Substitutions at the interface between a nanobody and a DUF6922 protein

The target is a DUF6922 domain-containing protein from Candidatus Altarchaeales: MKQRAKGNLPEDFRKYFWDCEFDELIMEKYPKFIAERILCFGNIKEIKWLLTKLNKDMFLKISTTSRRLDERTKNFWKIYFQNE

The starting binder is a nanobody (VHH): QVQLQESGGGLVQAGGSLRLSCAASGGELTFINMAWFRQAPGKAREFAAGITKKGGRTDYEDSVKGRFTISRDNAKNTMYLQMNSLKPEDTAVYYCAAVEGGSLESWPPGGYSIYWGKGTQVTVSS

A model of the two together, with the target as the first chain:
């Protein structure tokens, strides 16, 4: 059976997924991929949205350990979570 | 692995044209999705244009559509951004970005990689 589900990301995020079939991206199905893309290419608005959709533990793991993120970005999130 | 080198930036008068190049090494463009991002002084980095591997589907930010053309020459392993009708608000550092692997057909992906170039300055004077 072919997948026919509609994507559920905000339309203005399309540009960060130029290499994908954006209308097939479902946050619950691809949480790590979507999070990494937003953390790499997105800005504050997209990250705020991500924080409303991803549980804190998964966000912490991805934002501090992903090999797709540069060290400056990972250090920012490590410090952010230490100051809770 | 993949290394990206931008060139072609410089100073140009409003209304002028400029062509940026992004040469890739350590990989083949036929397997790599590429894009241009730009960062104006004091602003966040923004997507400008993207091109997919093989099929070459292109996407453009609305502010550059009709003025910028992204293209690729796989034989030269180089992506280009032709910028026409330049405006002062196009002044920015332009970054080449690449995504290798990671299509939905391969998910859950075993590996994909994101690469950035160092950037090239474009300055458009009035």
């Amino acid at each position: 059976m072919k997948q026919r589900a509609k994507g559920n990301l905000p339309e203005d995020f399309r540009k960060y997924f130029w290499d994908c079939e954006f209308d097939e991206l479902i946050m619950e199905k691809y949480p790590k991929f979507i999070a990494e893309r937003i953390l790499c290419f997105g800005n504050i608005k997209e990250i705020k949205w991500l924080l409303t959709k991803l549980n804190k533990d998964m966000f912490l793991k991805i934002s501090t350990t992903s090999r797709r993120l540069d060290e400056r970005t990972k250090n920012f999130w490590k410090i952010y979570f230490q100051n809770e | 692995q993949v290394q990206l080198q931008e060139s072609g930036g410089g100073l140009v008068q409003a209304g002028g044209s400029l062509r940026l190049s992004c040469a890739a090494s350590g990989g083949e463009l036929t397997f790599i999705n590429m894009a241009w991002f730009r960062q104006a002084p004091g602003k966040a980095r923004e997507f400008a244009a993207g091109i997919t591997k093989k099929g070459g589907r292109t996407d453009y930010e609305d502010s550059v559509k009709g003025r910028f053309t992204i293209s690729r020459d796989n034989a030269k392993n180089t992506m280009y951004l032709q910028m026409n009708s330049l405006k002062p608000e196009d002044t920015a550092v332009y970054y080449c970005a690449a995504v290798e692997g990671g299509s939905l057909e391969s998910w859950p992906p075993g590996g994909y990689s994101i690469y950035w170039g160092k950037g090239t300055q474009v300055t458009v004077s009035s």

All structures and binding outcomes described here are computed, and none has been measured. Numbering is sequential along each chain and follows no antibody scheme.

The site combines a target loop bearing W18, D19 and C20 with helices bearing Y30, F33, E36 and F41. Binder residues A35, F37, F47 and V99 surround target W18, while binder F37, V99, I114 and W116 meet target F41. In CDR3, L104 and W107 rest against target Y30, and Y112 hydrogen-bonds to target E36 and R68. This design serves as the current lead until a variant outranks it.

The variant G50A/L104I ranks worse than the starting design. Binder A50 adds a methyl group against target W18, and I104 reaches target E24 and F33 as well as L25 and Y30. However, framework F37 and F47 lose their packing on W18, and binder R45 and E105 approach like charges at target R72 and E24, respectively. These costs may outweigh the added packing.

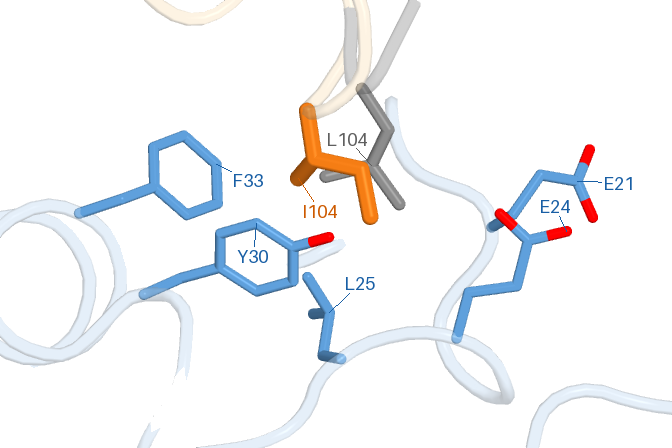
L104I beside target E24, L25, Y30 and F33, with the old side chain in gray, the new one in orange and target residues in blue. The close-ups each come from a single predicted structure, whose polar contacts are dashed; some don't hold up in repeat predictions, and the text doesn't count them.

A35M/Y112W/I114V is predicted to be severely damaging. It enlarges the binder side chains facing target W18 and F33 and shortens the one against target C40, F41 and R68. Crowding and lost packing are both plausible, but the variant cannot be placed reliably on the target.

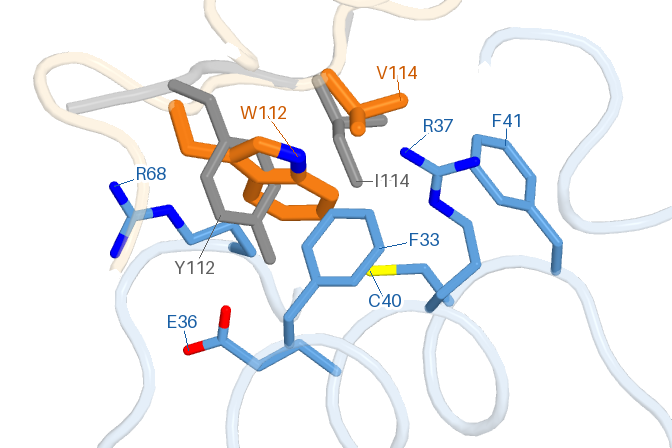
Y112W and I114V laid onto the earlier pose, near target F33, E36, F41 and R68.

L104F/Y112F/I114W ranks far lower than the current lead. Binder F104 gains target F33, and W114 extends to target E36 and R37. Binder F112, lacking the tyrosine hydroxyl, loses the hydrogen bond to target E36; it also stops packing on target R68, although its backbone bond survives. Wider aromatic contact apparently fails to compensate, and the bulk may itself be a burden.

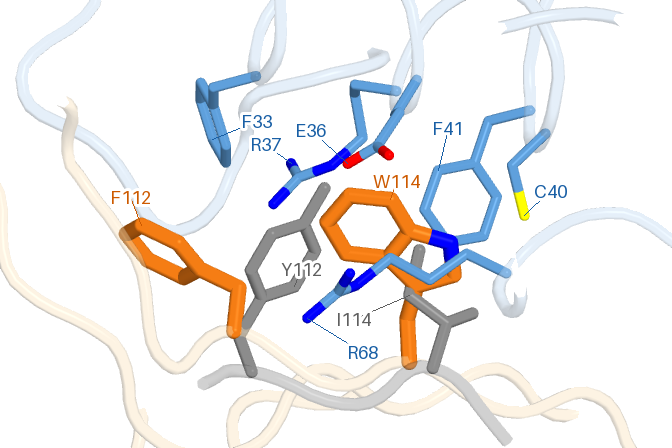
I114W and Y112F among target F33, E36, R37, F41 and R68.

With N33H/G50K/D59N, the modelled interaction gets much weaker. In the current lead, N33 lies against target D19, while G50 and D59 only graze target W18. No dependable pose emerges, but a long, charged lysine may be hard to accommodate where glycine sat beside the indole ring.

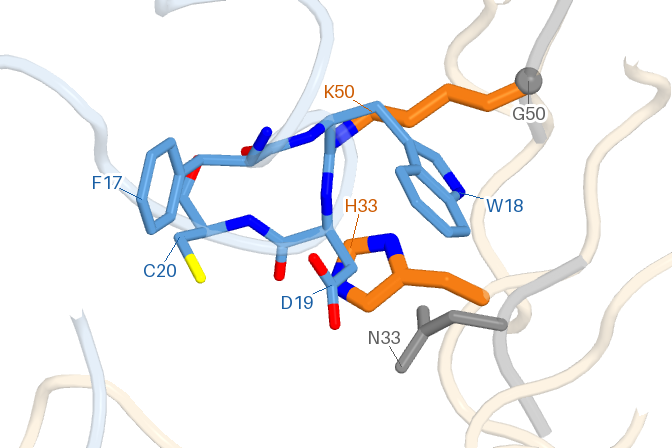
N33H and G50K superposed on the earlier pose, with target F17, W18, D19 and C20.

V99H/W107M underperforms by a wide margin in silico. A polar ring replaces the valine contacting target W18 and F41, and a flexible chain replaces the tryptophan on target Y30 and F33. The new contacts are uncertain, though histidine seems a poor match for valine's nonpolar surroundings.

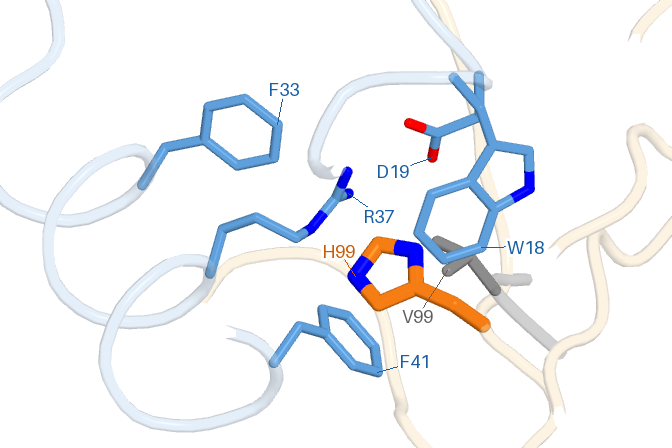
V99H with target W18, D19, R37 and F41.

E28S/V99I ranks lower than the current lead. Binder position 28 has no lasting contact before or after, and I99 retains the packing on target W18 and F41. Framework R45, however, loses its hydrogen bond to the backbone of target C40, so the extra carbon at 99 may alter how the binder sits.

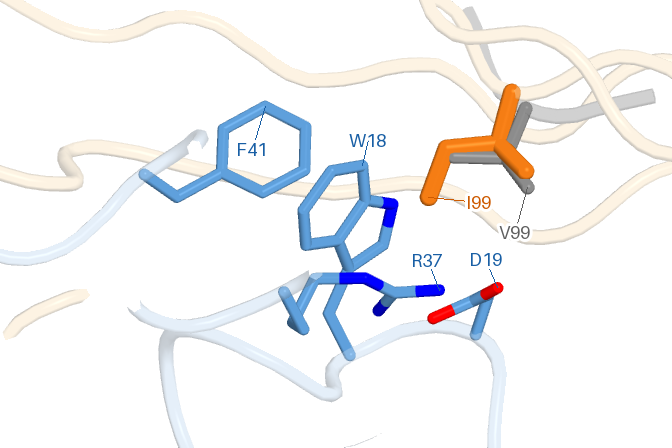
V99I beside target W18, D19, R37 and F41.

For I51R/R57F, the ranking is far worse. Binder R57 donates hydrogen bonds to the backbone of target W18 and C20, which the phenylalanine side chain cannot do, while position 51 remains marginal. The bond from binder R45 to target C40 and the packing of binder W107 on target Y30 also disappear. The missing hydrogen bonds are a likely contributor.

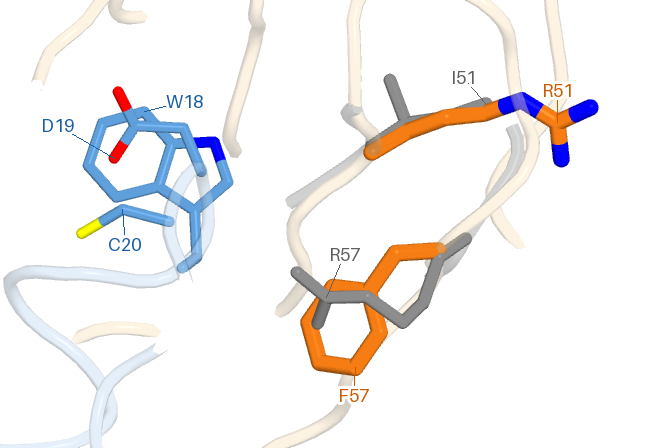
R57F and I51R near target W18, D19 and C20.

D59E/V99Q is predicted to be highly damaging. It lengthens an acidic binder residue at the fringe of target W18 and puts an amide where valine met target W18 and F41. Burying that amide without hydrogen-bond partners could be costly, although the complex is too uncertain to confirm this.

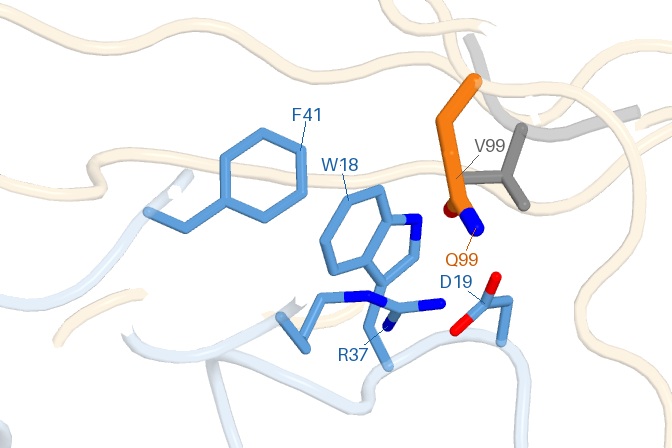
V99Q and the target residues W18, D19, R37 and F41.

N33L/L104I/Y112F ranks much lower. It places a hydrocarbon where binder N33 met acidic target D19, changes the branching against target L25 and Y30, and removes the hydroxyl facing target E36. Reduced polar complementarity is a reasonable inference, but there is no trustworthy pose to examine.

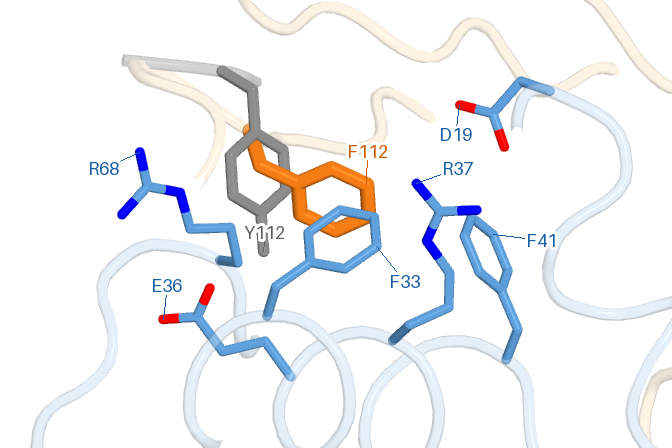
Y112F overlaid on the earlier pose, near target F33, E36, R37 and R68.

L104T/G110Y outperforms the starting design in silico and becomes the current lead, so both substitutions carry forward. The smaller, more polar T104 gives up leucine's packing on target L25 and Y30, and binder position 110 has no persistent contact as either glycine or tyrosine. These contacts do not explain the gain. In this design, binder W107 lies against target C20, and binder P108 against target Y30 and F33.

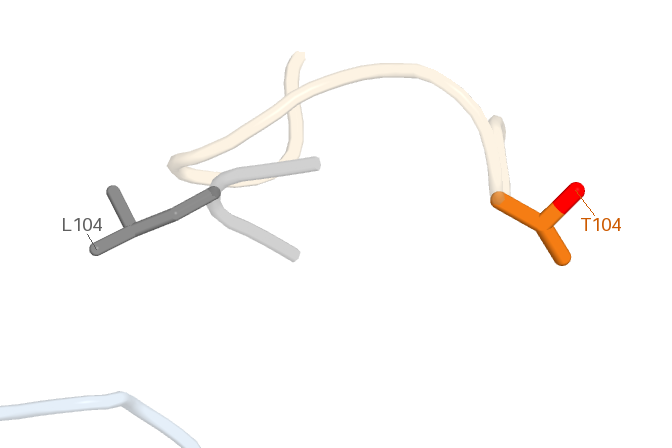
L104T, with the earlier binder laid onto the variant's pose and no target residue near enough to draw.

Adding N33F/P108L makes the modelled interaction far weaker. A large nonpolar ring replaces the amide beside target D19, and CDR3 loses the proline on target Y30 and F33. Either a mismatch with the acid or a looser loop could be responsible, as the variant's placement is unresolved.

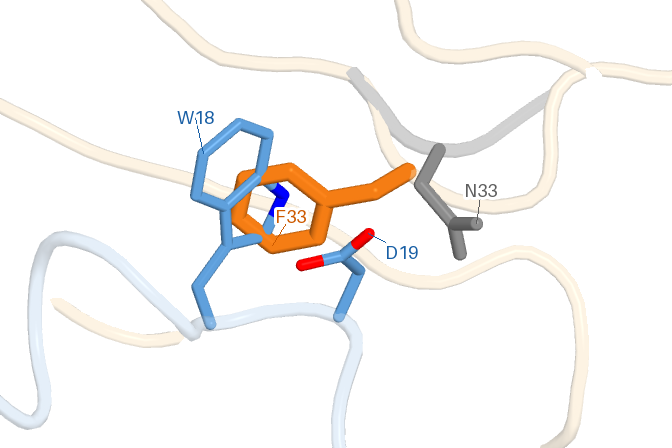
N33F laid onto the earlier pose beside target W18 and D19.

I51Y/T52N/V99A ranks far below the current lead. Binder I51 and T52 only brush the target loop, whereas V99 packs directly on target W18 and F41. Alanine may leave a gap there, but without a credible pose its effect cannot be separated from the CDR2 changes.

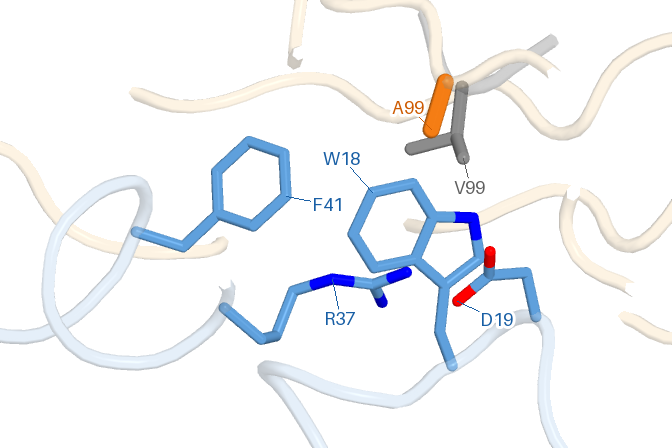
V99A superposed on the earlier pose, with target W18, D19, R37 and F41.

R57Y/V99P underperforms heavily in silico. It removes the arginine bonded to the backbone of target W18 and C20, and replaces the valine on target W18 and F41 with proline, which may distort the start of CDR3. The model settles on no clear arrangement.

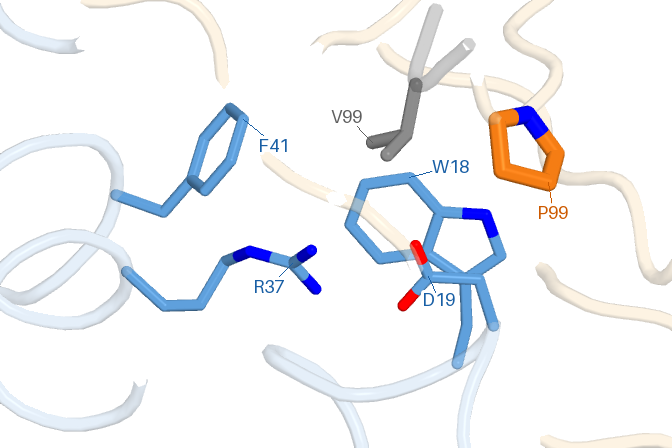
V99P near target W18, D19, R37 and F41.

M34R/A35I/G111E ranks much worse. Binder I35 reaches target F41 as well as W18, but the pose shifts, and neither R34 nor E111 holds a steady contact. Target W18 loses its hydrogen bond with the backbone of binder residue 34 and its packing with binder F47, while binder R57 releases target C20. New contacts, including a salt bridge from binder R45 to target D70, do not compensate. Added bulk at 35 may displace the binder.

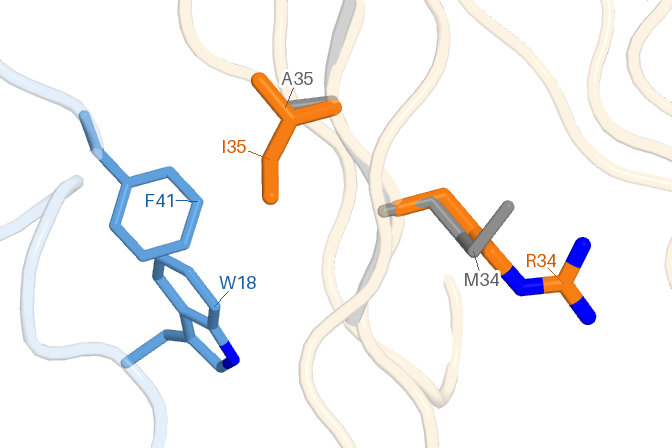
A35I and M34R beside target W18 and F41, with the earlier binder laid onto the variant's pose.

The modelled interaction gets weaker with W107Q/Y112W. Binder Q107 gives up packing on target C20 and only skims target Y30. Binder W112 keeps the hydrogen bonds to target E36 and R68 and adds packing on E36 and R37, so the contacts offer no clear cause.

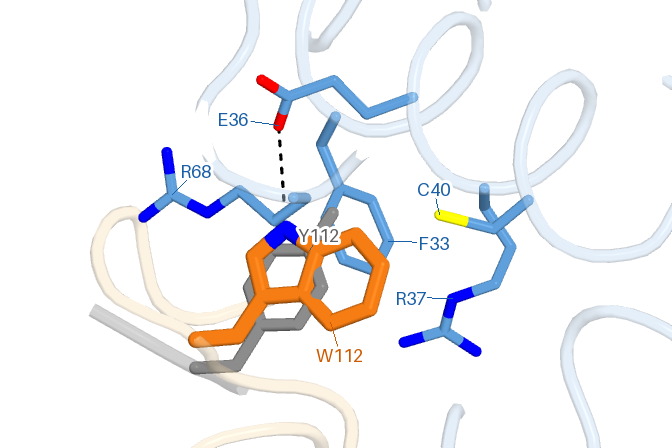
Y112W among target F33, E36, R37 and R68.

I51P/W107G/P109V is predicted to be advantageous, and all three substitutions are kept. Binder P51 now packs on target W18, which isoleucine hardly reached, while G107 leaves target C20 and V109 makes no stable contact. Binder K53 comes to lie on target C20 and E21, and the backbone bond to target W18 passes from binder M34 to N33. Binder F47 and R57 lose their packing and hydrogen bond, respectively, with W18. CDR1 and CDR2 may fit the target loop better, but no single substitution can take the credit.

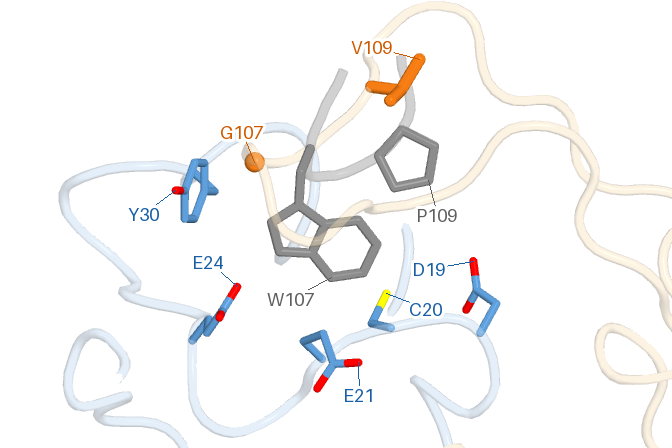
W107G and P109V with target D19, C20, E21 and Y30.

The best design overall carries I51P/L104T/W107G/P109V/G110Y and ranks higher than the start, with moderate confidence in its predicted interface: QVQLQESGGGLVQAGGSLRLSCAASGGELTFINMAWFRQAPGKAREFAAGPTKKGGRTDYEDSVKGRFTISRDNAKNTMYLQMNSLKPEDTAVYYCAAVEGGSTESGPVYGYSIYWGKGTQVTVSS

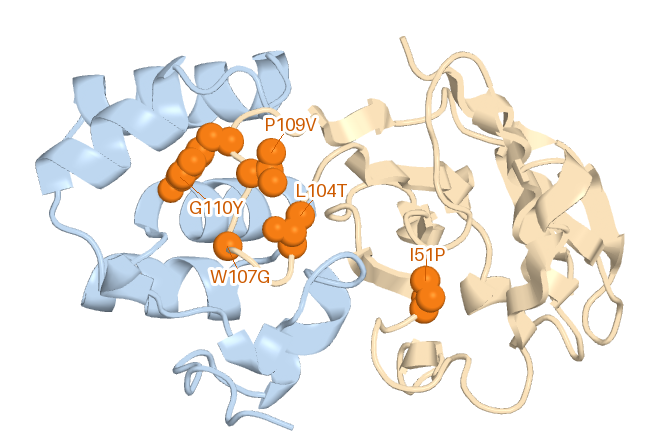
The whole final complex, with the target in pale blue, the binder in pale orange and side chains that differ from the start as orange spheres.

The predictions favor a close nonpolar fit around target W18 and F41, made from compact binder residues A35, P51, A97, V99 and I114 and the framework aromatics F37 and W116. Binder Y112 supplies a ring for target F33 and a hydroxyl for target E36. In the final model, binder P108 and Y110 also cover target F33, and the backbones of Y110 and Y112 bond to target R68. At the polar edge, binder N33 and K53 meet the target loop, and binder K54 forms a salt bridge with target D23.

Because every variant combines substitutions, preferences at single positions remain inferences. The predictions favor keeping binder N33, V99, Y112 and I114, and avoiding larger side chains at 35 and 50 or aromatic ones at 57. Large hydrophobic residues at 104 and 107 appear dispensable, and added contact alone does not ensure a stronger predicted interaction.